Student: The target is a bacterial HEAT repeat domain-containing protein, possibly just one domain of it.

Its sequence is: MKYLNQIELARHHWAELREASGIADNIPSAILELLKSSRPDEAENAYWKIENHVVVQGQLFESAEYVVPVLLTSLLQKQQKWVKISILELLFQIVSGEPHEEEISKGNRDLGERCREKAREGLWILYQEMMFGERYAAKDVLEVIEKDPHRLSSILMAFDS

The starting design, a 68-residue minibinder, is: RRDRLERAFEELKDEVRERVDDEEAAFVVSMIEQHYDQYRRYHGDDRDDDADERYRDRLVSFAQDFID

What is the site like?

Tutor: It is mostly helical, with the target's Y47, W48, W82, I85, F92 and Y136 offering packing surfaces among acidic residues such as E44, E51, E89 and D140. The binder meets it with helices 2 and 3. All the structures and binding outcomes here are computed predictions, not measurements. Each trial is made from, and compared with, the best design so far, which we call the reference.

Student: What does the substitution I67L do?

Tutor: It ranks higher and becomes the reference. Neither isoleucine nor leucine at this helix 3 position keeps a steady contact with the target, but the binder's H35 gains a hydrogen bond to the target's E51. Any benefit seems indirect, perhaps through how the helices settle together.

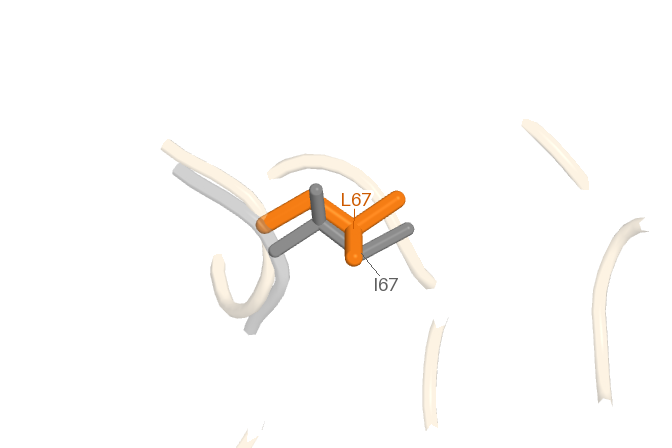
I67L is shown with the old side chain in gray and the new in orange; target residues, blue in the close-ups, are too distant to appear here. These views use one predicted model apiece and draw its polar contacts as dashes; the text follows the consensus of the predictions, so the two can differ.

Student: How does R58I/S61L/F62N fare?

Tutor: It ranks far lower. In the reference, R58 forms salt bridges with the target's E89 and D140, S61 hydrogen-bonds to D140, and F62 rests against I85 and E89. The variant has no reliably predicted placement. Putting hydrocarbon beside acids while removing a packing ring is plausibly a poor match, but no single substitution can be blamed.

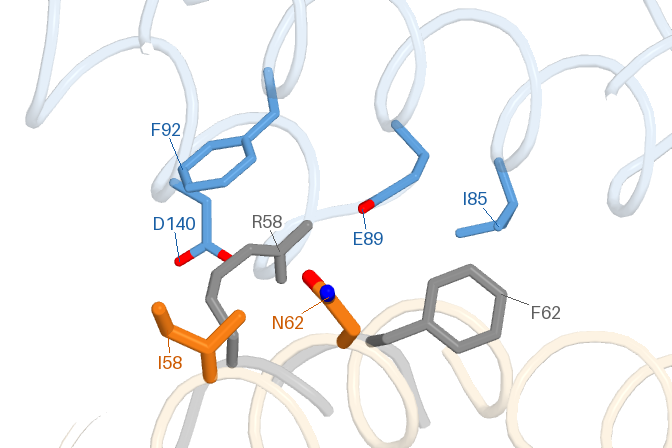
F62N and R58I are laid onto the earlier design's pose, beside the target's I85, E89, F92 and D140.

Student: What about F66I?

Tutor: The modelled interaction gets much weaker. Both side chains lie against the target's K81 and I85 from the end of helix 3, though the binder's D68 loses its hydrogen bond to the target's Y136. The smaller, branched isoleucine may fill this space less well than a flat ring.

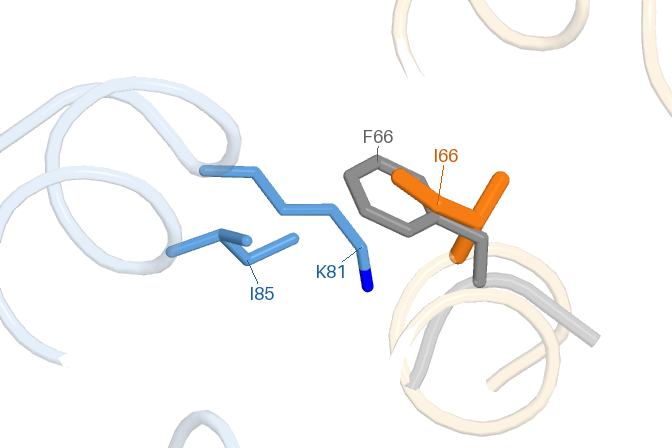
F66I is shown with the target's K81 and I85.

Student: And F62Y?

Tutor: That ranks lower. Tyrosine sits against the target's I85 and E89 just as phenylalanine does, so the contacts don't explain the drop. One possibility is that the added hydroxyl is partly buried without a partner.

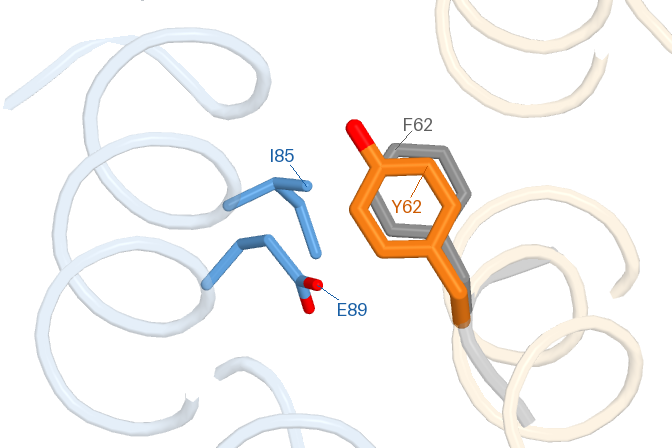
F62Y appears beside the target's I85 and E89.

Student: What happens with Q38S, on helix 2?

Tutor: The modelled interaction weakens. Glutamine lies against the target's W48, whereas serine only grazes Q57, and the bond from the binder's H35 to E51 disappears. Serine is probably too short to cover the tryptophan.

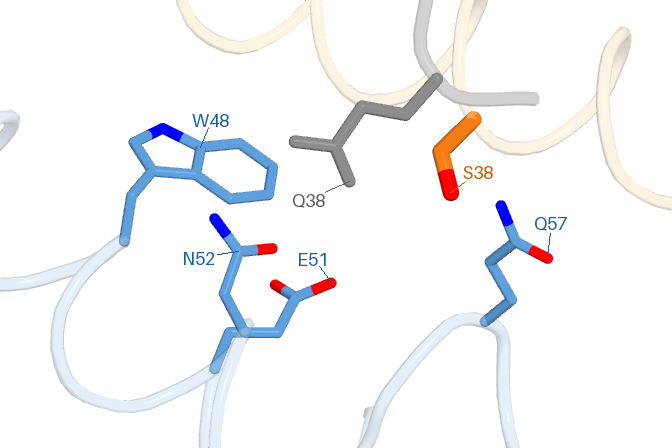
Q38S is drawn among the target's W48, E51, N52 and Q57.

Student: How does Q64R compare?

Tutor: It ranks below the reference. Either residue leans on the target's Y136 from helix 3, but over on helix 2, H35 loses its hydrogen bonds to the target's Y47 and E51. That suggests the longer, charged side chain disturbs the fit elsewhere, although how is unclear.

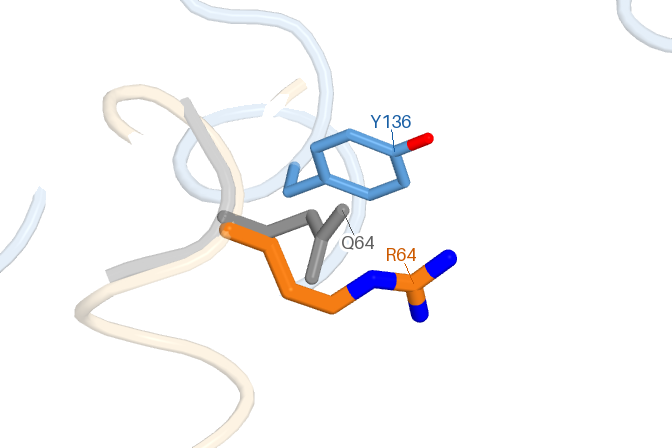
Q64R is shown next to the target's Y136.

Student: What comes of D65R?

Tutor: The design ranks far lower. D65, on helix 3, hydrogen-bonds to the target's backbone at R135, Y136 and A137, and nestles against I85, E134 and Y136. With arginine, the complex cannot be placed with confidence. Aspartate does sit near the like charge of E134, but a short carboxylate is well suited to accepting bonds from backbone NH groups. Arginine cannot do that, which likely outweighs any relief from repulsion.

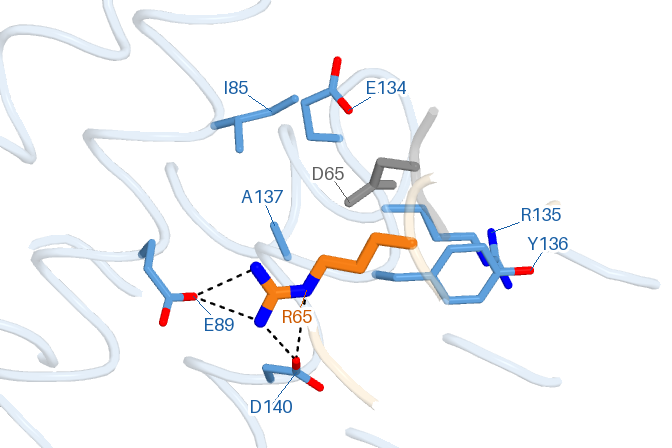
D65R is shown with target residues including I85, E134, R135, Y136 and A137.

Student: What does M31F/Y39S/S61E give?

Tutor: A much weaker modelled interaction. Beforehand, M31 tucks against the target's E44 and Y47, Y39 only brushes Q57, and S61 bonds to D140. Afterwards, there is no dependable arrangement to inspect. A rigid ring at 31 could crowd the interface, and glutamate at 61 could repel D140, but this trial cannot separate the effects.

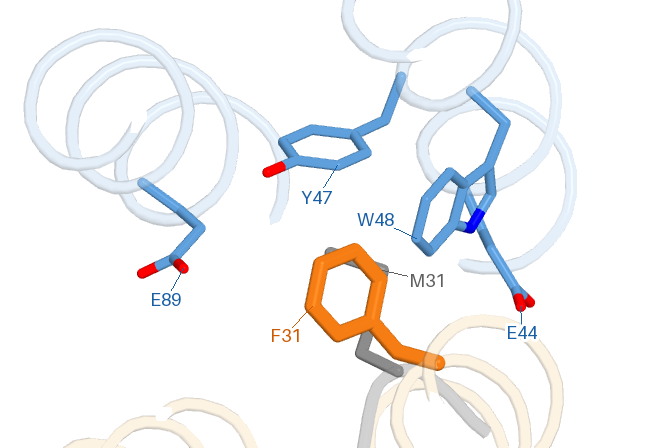
M31F is drawn with the target's E44, Y47, W48 and E89.

Student: Where does H35I land?

Tutor: It ranks lower. Histidine hydrogen-bonds to the target's Y47 and E51 and lies against Y47 and W48, while isoleucine keeps only the W48 contact. The binder's Q34 also loses its bond to E44, and R58 and S61 lose theirs to D140, although R58 now touches Q93. Position 35 appears to need a polar group as well as packing surface.

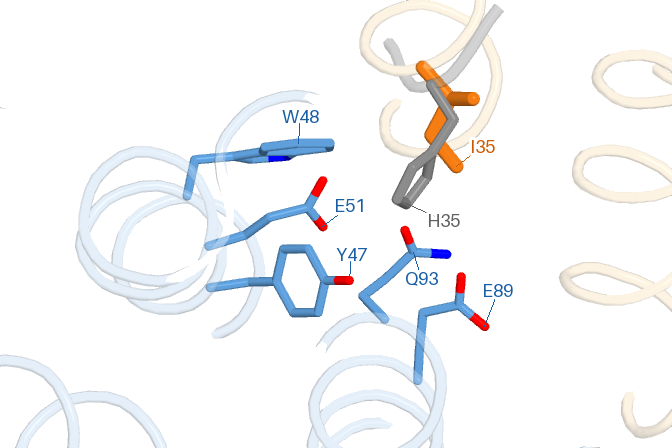
H35I appears among the target's Y47, W48, E51, E89 and Q93.

Student: And next door, Q34Y?

Tutor: The modelled interaction becomes far weaker. Tyrosine stays against the target's W48 and exchanges glutamine's hydrogen bond to E44 for one to N52. Meanwhile the binder's H35 comes off Y47, and its Q38 comes off W48. The large ring may be displacing its neighbours from the target's aromatic patch.

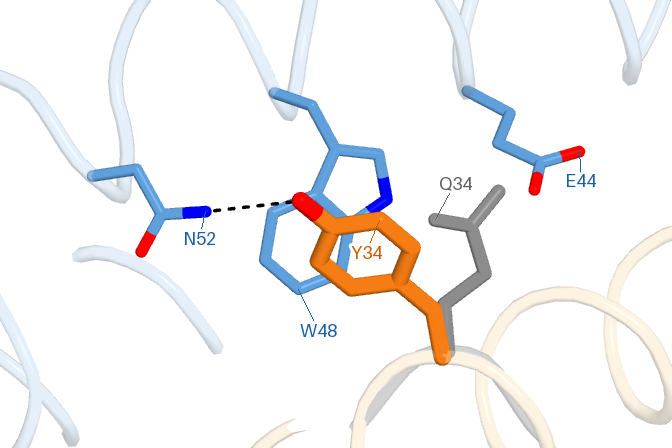
Q34Y is shown with the target's E44, W48 and N52.

Student: What is the result of R58H?

Tutor: The modelled interaction gets stronger, so R58H joins I67L in the reference. Arginine's salt bridges to the target's E89 and D140 become hydrogen bonds from histidine, which still touches F92 and also lies against E89. The binder's S61 gains contact with Y136. A compact polar ring seems to fit between these acids well enough that a full positive charge is unnecessary.

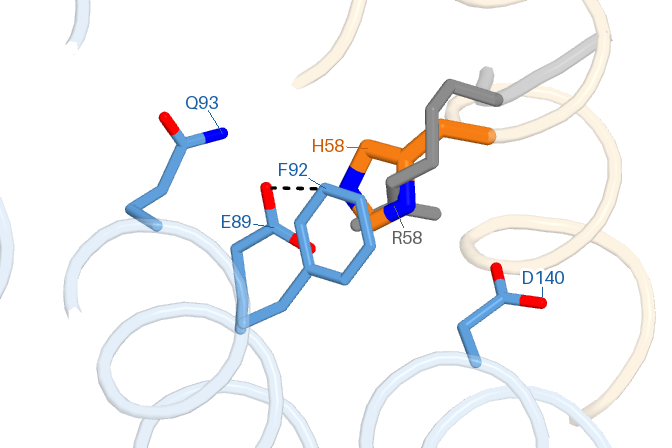
R58H is drawn beside the target's E89, F92, Q93 and D140.

Student: What does M31F do by itself?

Tutor: It ranks far lower. Methionine fits against the target's E44, Y47 and W48, whereas phenylalanine leaves W48 and reaches E89. The binder's Q34 gains a hydrogen bond to W48, but H35 loses its bond to E51 and F62 its contact with E89. This spot probably suits a flexible chain better than a broad, rigid ring.

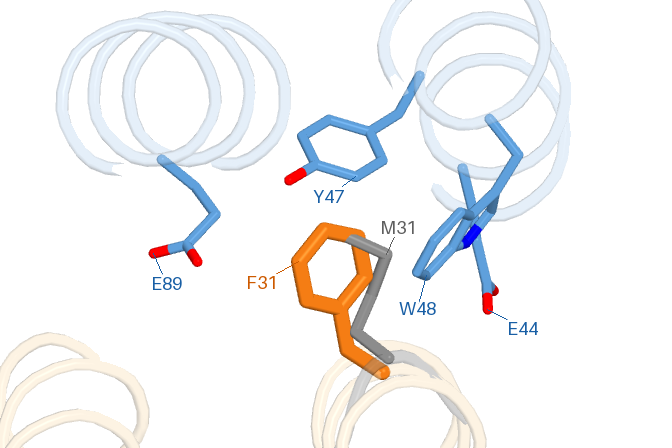
M31F appears among the target's E44, Y47, W48 and E89.

Student: How about Q34W/H35M/H58F?

Tutor: This ranks far below the reference. The original residues supply hydrogen bonds to the target: Q34 to E44, H35 to Y47 and E51, and H58 to E89 and D140. The variant's position is too uncertain to read contacts from. Presumably these largely nonpolar replacements leave the acids without partners, though their individual shares are unknown.

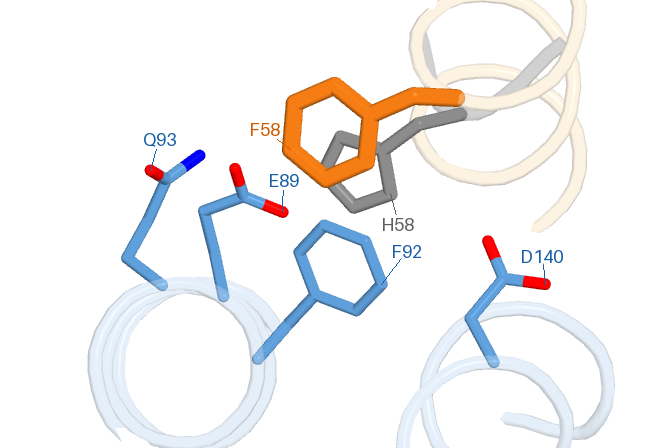
H58F is laid onto the earlier design's pose, with the target's E89, F92, Q93 and D140.

Student: What happens with H35R?

Tutor: It ranks about level, so the reference keeps histidine. Arginine preserves the bond to the target's Y47, forms salt bridges with E51 and E89, and reaches Q93. However, it no longer lies against Y47, and the binder's Y42 loses contact with Q59. The gains and losses may cancel.

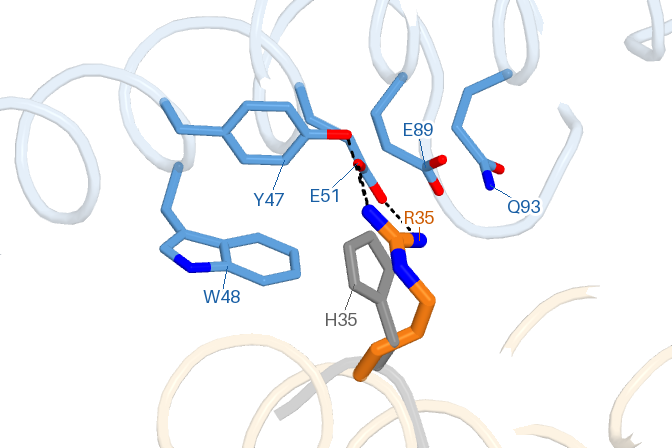
H35R is shown with the target's Y47, W48, E51, E89 and Q93.

Student: And Q34H/H35K/Y55F?

Tutor: The modelled interaction strengthens, and all three substitutions enter the reference. H34 gives up glutamine's bond to the target's E44 but both touches and hydrogen-bonds to W48. K35 keeps the Y47 bond and forms salt bridges with E51 and E89. Position 55, on helix 3, has no lasting target contact either way. Elsewhere, the binder's Q38 loses a bond to Q57, Y42 leaves Q59, and S61 leaves Y136. A small ring by the tryptophan and an amine between acids make chemical sense, but the credit belongs to the set.

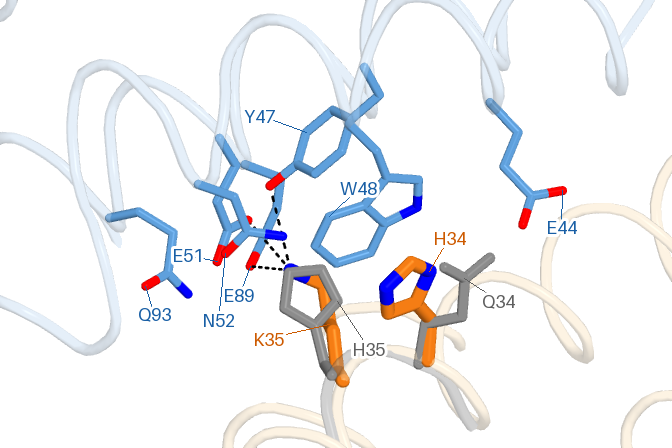
H35K and Q34H are drawn with target residues including E44, Y47, W48, E51 and E89.

Student: What does R19K/D50E/E53A change?

Tutor: The ranking is essentially unchanged, and the reference stays. Position 19 on helix 1 and positions 50 and 53 on helix 3 make no sustained contact with the target before or after, which probably explains their tolerance.

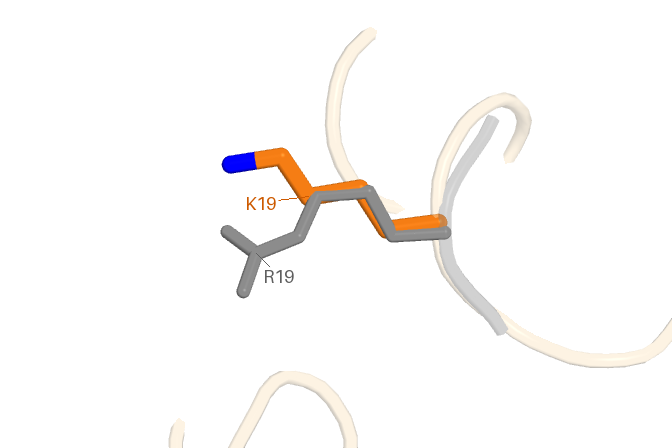
R19K is shown with no target residue near enough to draw.

Student: How does R41Q fare?

Tutor: The modelled interaction stays about the same, and the substitution is not kept. Neither side chain steadily engages the target from this helix 2 position, so its charge seems to matter little.

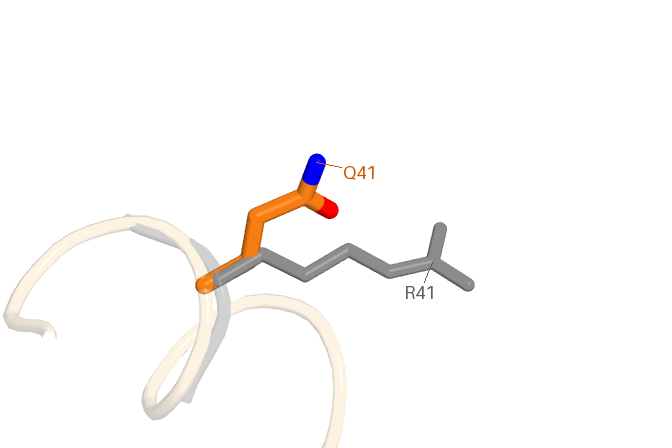
R41Q appears with no target residue within drawing distance.

Student: What about F66L?

Tutor: It ranks much lower. Leucine still meets the target's K81 and I85, while the binder's H34 loses its hydrogen bond to W48. As with isoleucine, the local partners stay the same and don't account for so large a drop. Together, the two trials suggest that phenylalanine's size and shape matter beyond simple hydrophobicity.

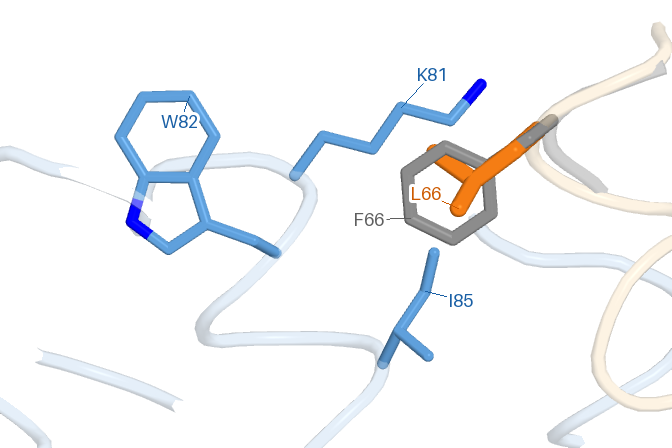
F66L is shown beside the target's K81, W82 and I85.

Student: And E33S?

Tutor: It ranks about the same and is not carried forward. Neither residue at this helix 2 position holds a contact with the target. The binder's H58 picks up packing against the target's D140, with no evident benefit.

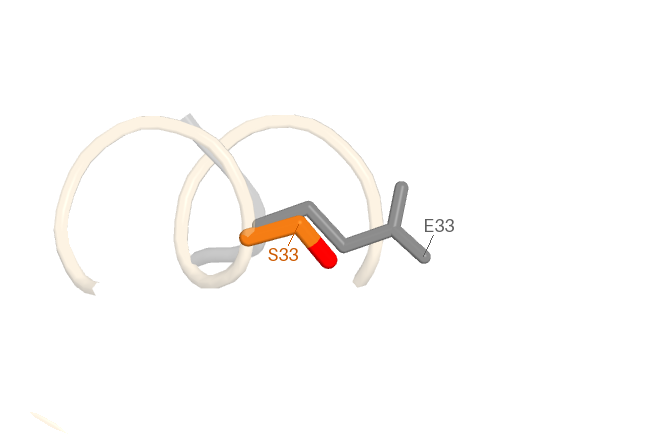
E33S is drawn without target residues, as none lies close enough.

Student: Which design comes out best overall?

Tutor: The one carrying Q34H/H35K/Y55F/R58H/I67L. It ranks far higher than the start, and its interface is predicted with confidence.

Its sequence is: RRDRLERAFEELKDEVRERVDDEEAAFVVSMIEHKYDQYRRYHGDDRDDDADERFRDHLVSFAQDFLD

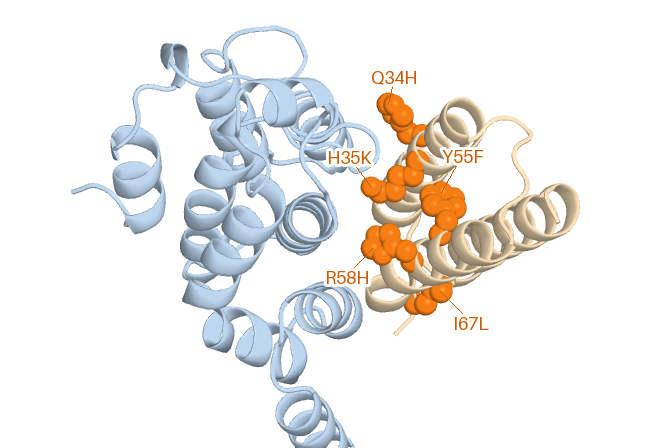
The whole final complex is shown with the target in pale blue, the binder in pale orange and the side chains that differ from the start as orange spheres.

Student: So what does this target want from a binder?

Tutor: The predictions favor polar partners for its acids, set among closely fitting hydrophobic side chains. On the binder's helix 2, that means flexible methionine at 31 against the target's Y47 and W48, a modestly sized polar residue at 34, and a hydrogen-bond donor at 35 for Y47 and E51. Histidine and arginine do about equally well at 35, and lysine features in the best combination. At 38, glutamine is preferred to serine.

On helix 3, they favor histidine at 58 between the target's E89 and D140, phenylalanines at 62 and 66 around I85, and aspartate at 65 for the backbone from R135 to A137. Leucine at 67 appears to help indirectly. The binder's E23, F27, S30, Y42, S61 and D68 also touch the target, but none is tested alone, while the changes tried at 19, 33, 41, 50 and 53 make little difference.

The predictions argue against large rings at 31 or 34, nonpolar replacements facing the acids, tyrosine at 62, arginine at 64 or 65, and branched aliphatic side chains at 66.